The target is an AA1-like domain-containing protein from Coniochaeta sp. 2T2.1, and the sequence used here may be just one domain of it. The site is a patch of beta strands and adjoining loops, mixing hydrophobic, polar and acidic side chains. The binder is a nanobody.

Target sequence: MHFLTITTTAALLAVLASAAPAPTAKRVAQRTPPQVTLTYTGAADTFFAVSVYADGQPYTIEDNLSVTYVSSNAPAGVTCTSTGIDGSVTVNYGPQEFVPIGPPQTQVEVTCSSY

Starting nanobody: QVQLQESGGGLVQAGGSLRLSCAVSGSVSGISYMGWYRQAPGKQREFVASIKKTGTTLYRDSVKGRFTISRDNAKNTVYLQMNSLKPEDTAVYYCNAAEGSGGWNIVKPSYWGQGTQVTVSS

Folding the sequences together gives this model.
């Protein structure tokens, strides 16, 4: 959200953080990537969720829970790849739920991309 | 704007040690996570270690007991002490950092350094 061009006066961002105004983005030829929520499920009904943009960028997962499944609410055509601490790679194609992570482990990174 | 600057890579013989450093600079109110990844030629980038602002650490199994991650929160600097190095540790090492969520519900993308080469000769 770096679209405060000439008004990219950095001061505006710092002050407004406390007011939570932040709704306005630049209109010029910008497409907001889809927002995707990923839910990671572990033992005993434990879980956590993260929300990321489907922009092809890697997002760090900071929750250390060891997880066995990942669910995605991504629209069709959006693929998410979750990478685990010891090399697991788990892929959700569109809105797939409870895709197994093998073997169970902490996930450290997720990347979502649209086609 | 946030910038990451890595240092400490180099050439070392097997069994040797190196200490990597990564300093985060720029106008950020807090870095909740700092970590290290590595990428060998022809391989996918892989997680090595991470440390949270709270001091909680994670390690890839293949480096546990040999590598130690630490951070200086006042300087926004992360260190990776690498001992008992093996030829399979040869890679470009990338540091990364993530901000806390603030008042937003969506996670921000991580910041990445340009990488530092570590070469372990047999």
């Amino acid at each position: 959200m770096h679209f405060l061009t000439i008004t990219t006066t950095a001061a505006l961002l710092a002050v407004l953080a406390s007011a939570a105004p932040a709704p306005t983005a630049k209109r010029v030829a910008q497409r907001t990537p889809p927002q995707v929520t990923l839910t990671y499920t572990g033992a005993a009904d434990t879980f956590f969720a993260v929300s990321v943009y489907a922009d092809g960028q890697p997002y760090t997962i900071e929750d250390n829970l060891s997880v066995t499944y990942v669910s995605s609410n991504a629209p069709a055509g959006v693929t998410c790849t979750s990478t685990g601490i010891d090399g697991s790679v788990t892929v959700n194609y569109g809105p797939q739920e409870f895709v197994p992570i093998g073997p169970p482990q902490t996930q450290v990174e997720v990347t979502c991309s649209s086609y | 704007q946030v910038q990451l600057q890595e240092s400490g890579g180099g050439l070392v013989q097997a069994g040797g040690s190196l200490r990597l450093s990564c300093a985060v600079s720029g106008s950020v109110s807090g870095i909740s996570y700092m970590g290290w990844y590595r990428q060998a030629p022809g391989k996918q980038r892989e997680f090595v270690a991470s440390i949270k602002k709270t001091g909680t650490t994670l390690y890839r199994d293949s480096v546990k007991g040999r590598f130690t991650i630490s951070r200086d929160n006042a300087k926004n600097t992360v260190y990776l002490q690498m001992n008992s190095l093996k030829p399979e540790d040869t890679a470009v090492y990338y540091c990364n950092a993530a901000e806390g969520s603030g008042g937003w519900n969506i996670v921000k993308p991580s910041y990445w350094g340009q990488g530092t080469q570590v070469t372990v000769s047999s």

Every structure and outcome here is computed, and none comes from a binding experiment. Numbering runs sequentially along each chain, with no antibody scheme.

At the start, the nanobody's CDR3 lies along the target's Ser51 strand and the loop from Gln57 to Thr60. CDR1 and CDR2 meet target Glu62, while CDR2 and the framework reach a flank around Ile85. Each round mutates the nanobody and compares it with the working design, the best so far.

Round 1. In CDR3, Ile106 rests against target Gln35, Ser51, Val52 and Tyr53, and Pro109 against Gln57 and Tyr59. What do Ile106Phe and Pro109Val do together?

Result: The pair is strongly disfavored by the calculation, and no reliable binding pose emerges. A bulkier ring at 106 or a looser backbone at 109 could be responsible, but this round cannot separate them.

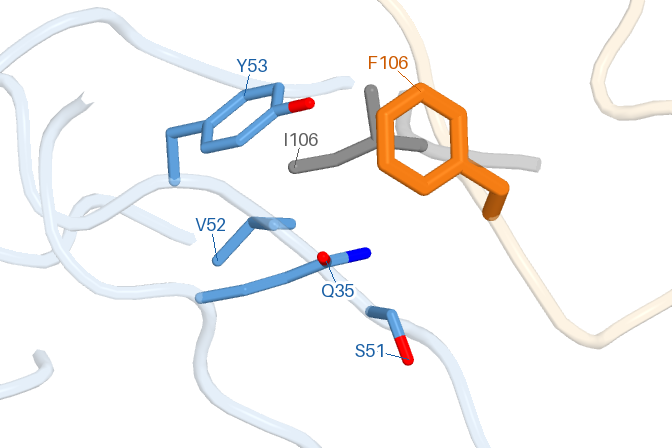
Ile106Phe near Gln35, Ser51, Val52 and Tyr53, with the old side chain gray, the new one orange and target residues blue. In every panel, a dashed line is a polar contact in that particular model; only those that persist from model to model count as bonds in the text.

Round 2. Gly100, in CDR3, has no lasting contact with the target. Does Gly100Ser matter?

Result: It is predicted to improve binding and joins the working design. Serine makes no lasting contact either, so contacts do not explain the gain. Replacing glycine may make the loop less floppy.

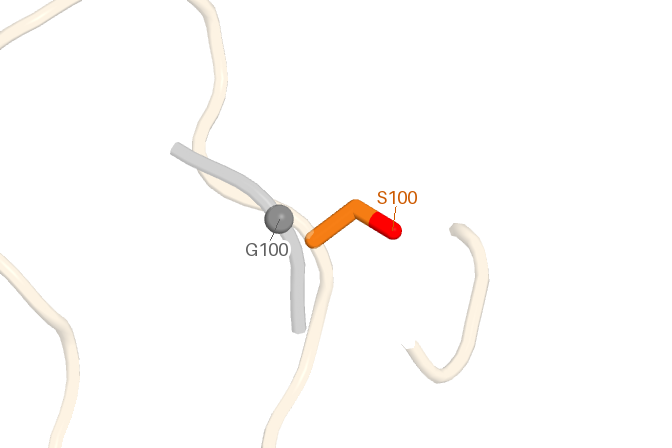
Gly100Ser, with no target residue near enough to draw.

Round 3. Val107, in CDR3, pairs its backbone with target Ser51 and leans on Tyr59. How does the longer side chain of Val107Leu fare?

Result: It outperforms by a wide margin in silico and is kept. Leucine preserves both interactions and also reaches target Val50 and Val52, probably filling a hydrophobic space that valine was too short for. Its neighbors adjust: Ala98 settles on target Thr60, Asn105 hydrogen-bonds to the Ala49 backbone, and Ile106 lets go of Gln35, Ser51 and Tyr53.

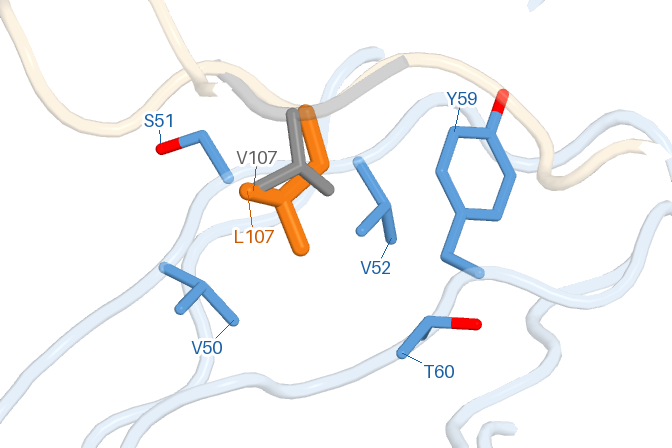
Val107Leu among target Val50, Ser51, Val52, Tyr59 and Thr60.

Round 4. Ser110, in CDR3, hydrogen-bonds to the backbone of target Pro58, partly through its own backbone, and to Thr60. What follows from adding a charge with Ser110Asp?

Result: The mutation is predicted to impair binding severely. Aspartate bonds to and presses on Thr60, but the links to Pro58 vanish and Ala98 loses Thr60. A carboxylate cannot donate a hydrogen bond as a hydroxyl does, and it may push this stretch out of alignment.

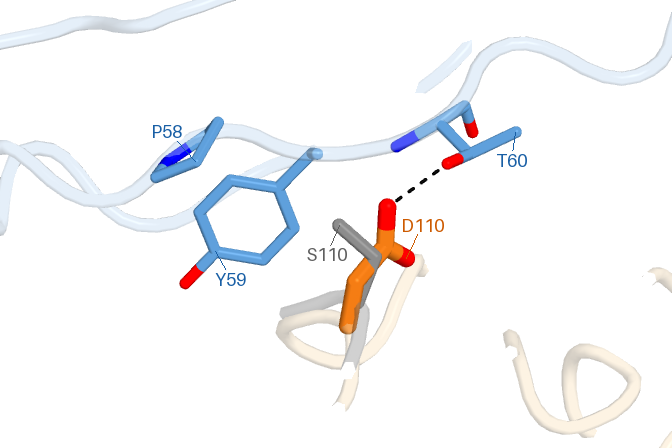
Ser110Asp beside target Pro58, Tyr59 and Thr60.

Round 5. Asn105, in CDR3, hydrogen-bonds to the backbone of target Ala49 and pairs its own backbone with Ser51. What does Asn105Arg do?

Result: Predicted binding is about the same, so asparagine stays. Arginine finds no stable partner, while Ile106 gains contact with target Gln35, Ser51 and Val52, which may offset the loss.

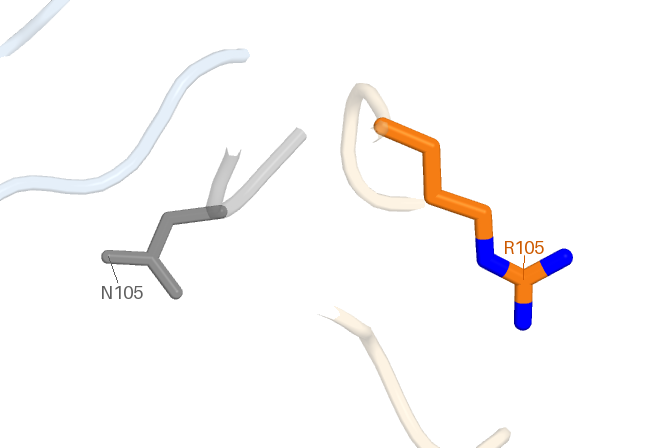
Asn105Arg, with the old binder laid onto the new pose and no target residue near enough to draw.

Round 6. Asn105 therefore still holds target Ala49 and Ser51. How does the hydrophobic Asn105Ile compare?

Result: It underperforms in silico. The backbone pairing with Ser51 survives and Ile106 picks up Gln35 and Ser51, but the bond to Ala49 goes. Arginine lost that bond at no net cost, so the trouble may be isoleucine's branched, nonpolar shape.

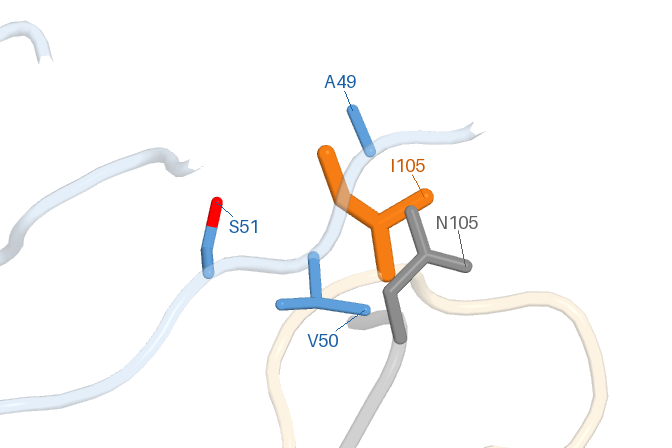
Asn105Ile beside target Ala49, Val50 and Ser51.

Round 7. In CDR2, Leu58 nestles against target Asn64 and Ile85. What happens with the larger ring system of Leu58Trp?

Result: The calculation strongly disfavors it and yields no dependable pose. Tryptophan is probably too large for the space that leucine occupies.

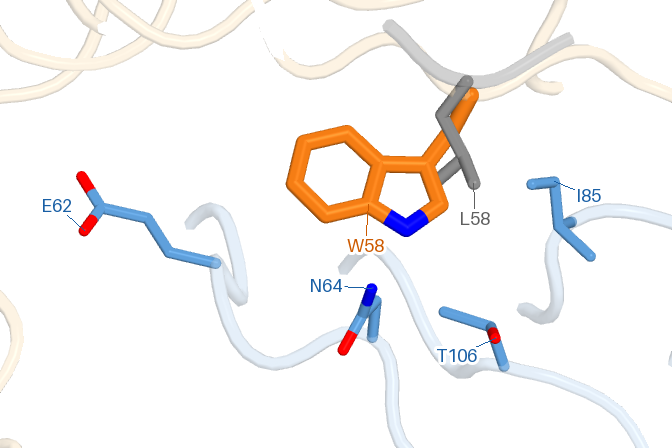
Leu58Trp near target Glu62, Asn64, Ile85 and Thr106.

Round 8. Asn96, at the base of CDR3, hydrogen-bonds to target Thr60. What is the effect of Asn96Val?

Result: Predicted binding is greatly diminished, and the complex cannot be modelled with confidence. Valine cannot form that bond, and its branching may also disturb the base of the loop.

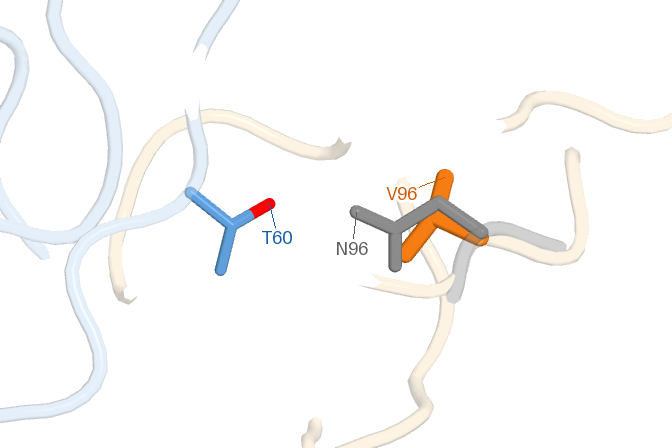
Asn96Val near target Thr60, with the variant laid onto the earlier design's pose.

Round 9. Pro109 lies against target Gln57 and Tyr59. How does the small, polar Pro109Ser fare?

Result: It underperforms badly in silico, with no trustworthy pose. Proline's ring both offers a nonpolar surface and restrains the backbone, and giving up either could be costly.

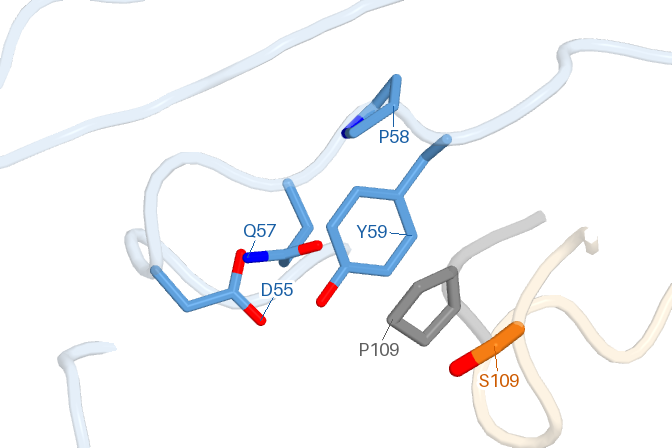
Pro109Ser near target Asp55, Gln57, Pro58 and Tyr59, with the variant laid onto the earlier design's pose.

Round 10. In CDR3, Trp104 only grazes target Ser51, while Asn105 bonds to the backbones of Ala49 and Ser51. What comes of combining Trp104Ser with Asn105Arg?

Result: The pair is predicted to boost binding, and both mutations are carried forward. Ser104 has no lasting contact, but Arg105 now lies on target Thr37, Ala49 and Val50, keeps the backbone pairing with Ser51 and adds a further hydrogen bond to it. Asn105Arg alone was neutral, so removing the tryptophan may let arginine settle. Trp104Ser alone is untested.

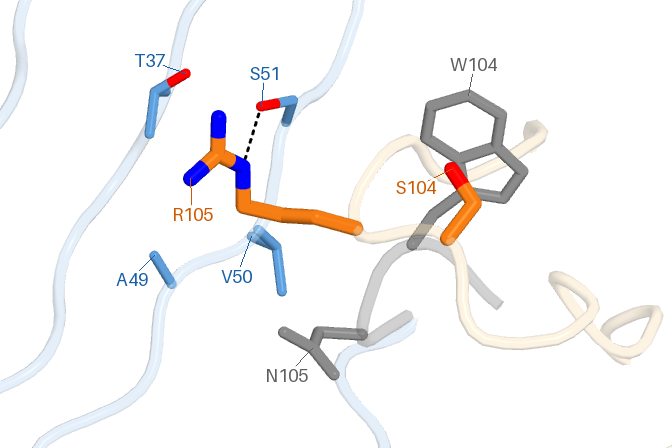
Trp104Ser and Asn105Arg near target Thr37, Ala49, Val50 and Ser51.

Round 11. Ser32, in CDR1, hydrogen-bonds to target Glu62. Does the extra methyl group of Ser32Thr make a difference?

Result: The calculation finds little difference, and serine stays. Threonine makes the same bond, suggesting that either hydroxyl will serve. Arg105 loses Ala49, Val50 and its added bond to Ser51, at no evident cost.

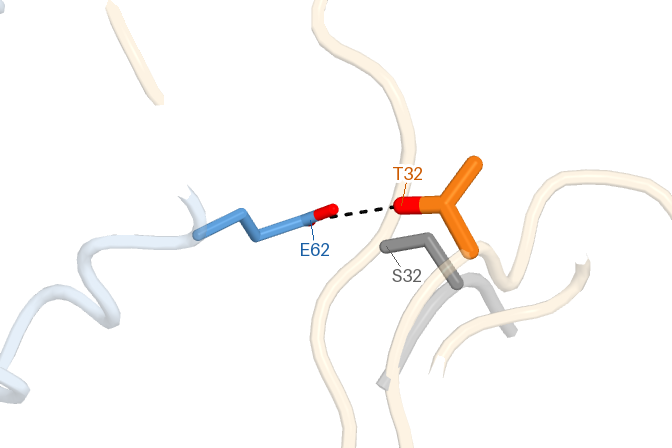
Ser32Thr beside target Glu62.

Round 12. Asn96 bonds to target Thr60, and Ile106 now touches Gln35. What do Asn96His and Ile106Val do as a pair?

Result: Together they are predicted to impair binding. Histidine keeps a bond to Thr60 and also rests on it, valine merely brushes Gln35 and Ser51, and Pro109 loses Gln57. Crowding at 96 or thinner packing at 106 could be the cause.

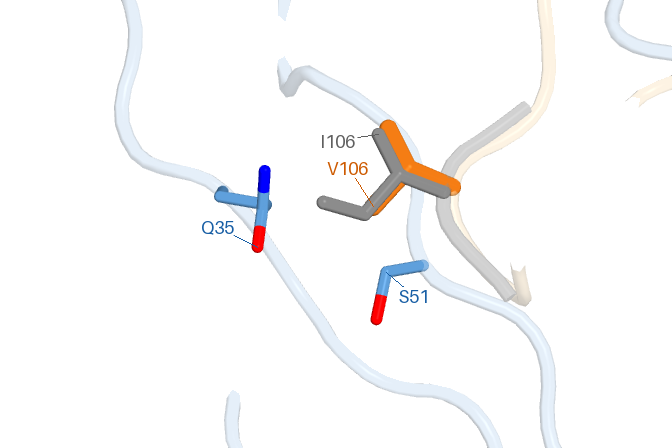
Ile106Val near target Gln35 and Ser51.

Round 13. Tyr33, in CDR1, lays its ring against target Thr60 and Glu62. How does the smaller Tyr33Thr fare?

Result: It is favored by the calculation and enters the working design. Threonine still touches Glu62 and now hydrogen-bonds to it through both backbone and side chain, so a short donor seems to suit this carboxylate better than a ring. Asn96 loses its bond to Thr60, which suggests that bond may not be the whole explanation for round 8.

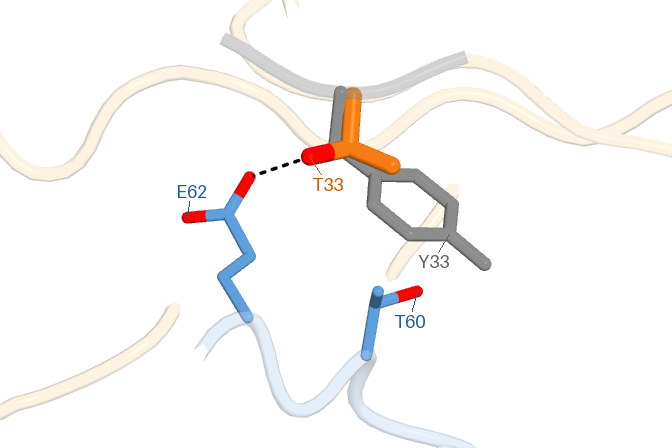
Tyr33Thr beside target Thr60 and Glu62.

Round 14. Pro109 sits on target Gln57 and Tyr59. What happens with another nonpolar residue, in Pro109Ile?

Result: Binding is predicted to diminish. Isoleucine touches the same residues, but the backbone pairing of Ser110 with target Pro58 disappears. Proline probably helps by holding its neighbor in position.

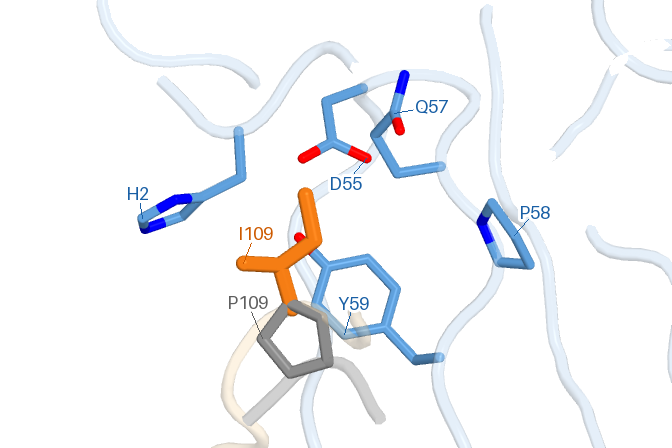
Pro109Ile near target His2, Asp55, Gln57, Pro58 and Tyr59.

Round 15. Ala98, in CDR3, rests on target Thr60. What does removing its methyl group with Ala98Gly do?

Result: The variant underperforms in silico. Glycine hardly reaches Thr60 or Glu62, and Arg105 slips off Ala49 and Val50, although Ile106 regains Tyr53. Lost packing and a more flexible loop are both plausible causes.

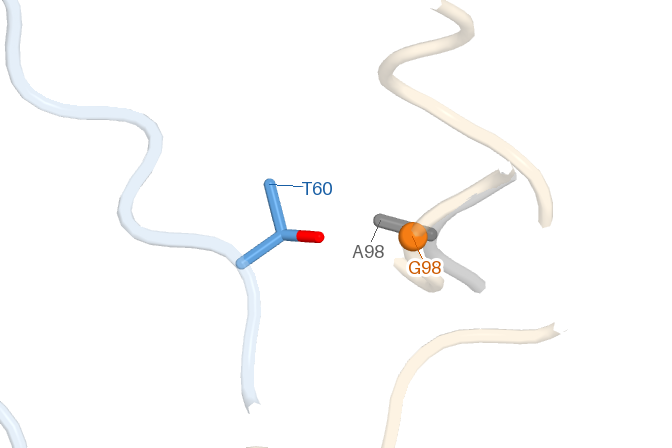
Ala98Gly near target Thr60, with the old binder laid onto the new pose.

Round 16. Pro109 remains against target Gln57 and Tyr59. How does an aromatic ring fare there, in Pro109Phe?

Result: It is predicted to impair binding sharply. Phenylalanine keeps Gln57 but loses Tyr59. Every replacement tried here has fared worse, which suggests that proline's compact, rigid shape matters more than hydrophobicity alone.

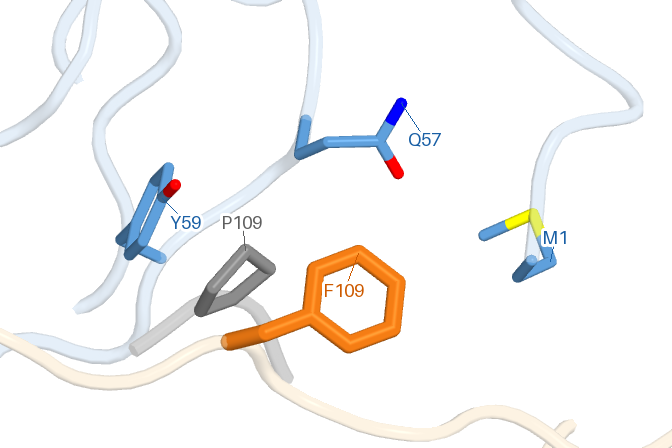
Pro109Phe near target Met1, Gln57 and Tyr59.

Round 17. Ser110 now holds the target through its backbone pairing with Pro58. What does Ser110Thr change?

Result: It performs about equally in silico, so serine is retained. Threonine keeps the pairing, unlike aspartate, and adds hydrogen bonds to the side chain and backbone of target Thr60. Those bring no clear predicted gain, so the pairing appears to matter more.

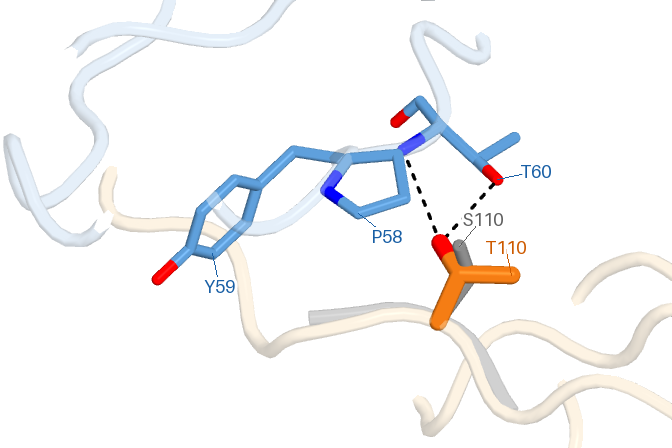
Ser110Thr beside target Pro58, Tyr59 and Thr60.

The best design overall is the one from round 13, carrying Tyr33Thr, Gly100Ser, Trp104Ser, Asn105Arg and Val107Leu. It far outperforms the starting nanobody in silico, and its interface is modelled with confidence.

Final nanobody: QVQLQESGGGLVQAGGSLRLSCAVSGSVSGISTMGWYRQAPGKQREFVASIKKTGTTLYRDSVKGRFTISRDNAKNTVYLQMNSLKPEDTAVYYCNAAESSGGSRILKPSYWGQGTQVTVSS

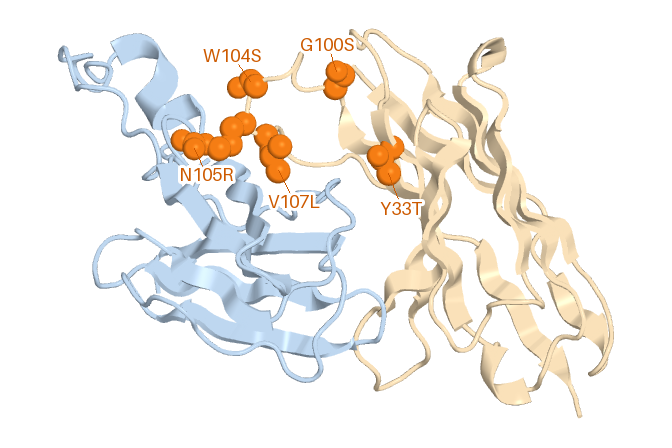
The whole final complex, with the target pale blue, the binder pale orange and side chains that differ from the start as orange spheres.

For this target, the predictions favor a CDR3 that pairs its backbone with target Ser51 and Pro58. Between those anchors, they favor leucine at binder position 107, reaching target Val50, Val52 and Tyr59, and proline at 109, against Gln57 and Tyr59. A small hydroxyl residue suits 110, and alanine at 98 covers target Thr60. Arginine at 105 is favored in combination with serine at 104, and serine is preferred to glycine at 100.

Target Glu62 is best served in these models by short hydroxyl side chains at binder positions 32 and 33, alongside Lys52. On the flank, binder Leu58 and Phe47 cover target Ile85, and Arg45 forms a salt bridge with target Glu109, though of these only Leu58 was varied.

The calculations argue against tryptophan at binder position 58, valine at 96, glycine at 98, isoleucine at 105, aspartate at 110 and every tested substitute for Pro109. Changes to Ile106 came only in disfavored pairs, so keeping isoleucine is the cautious choice.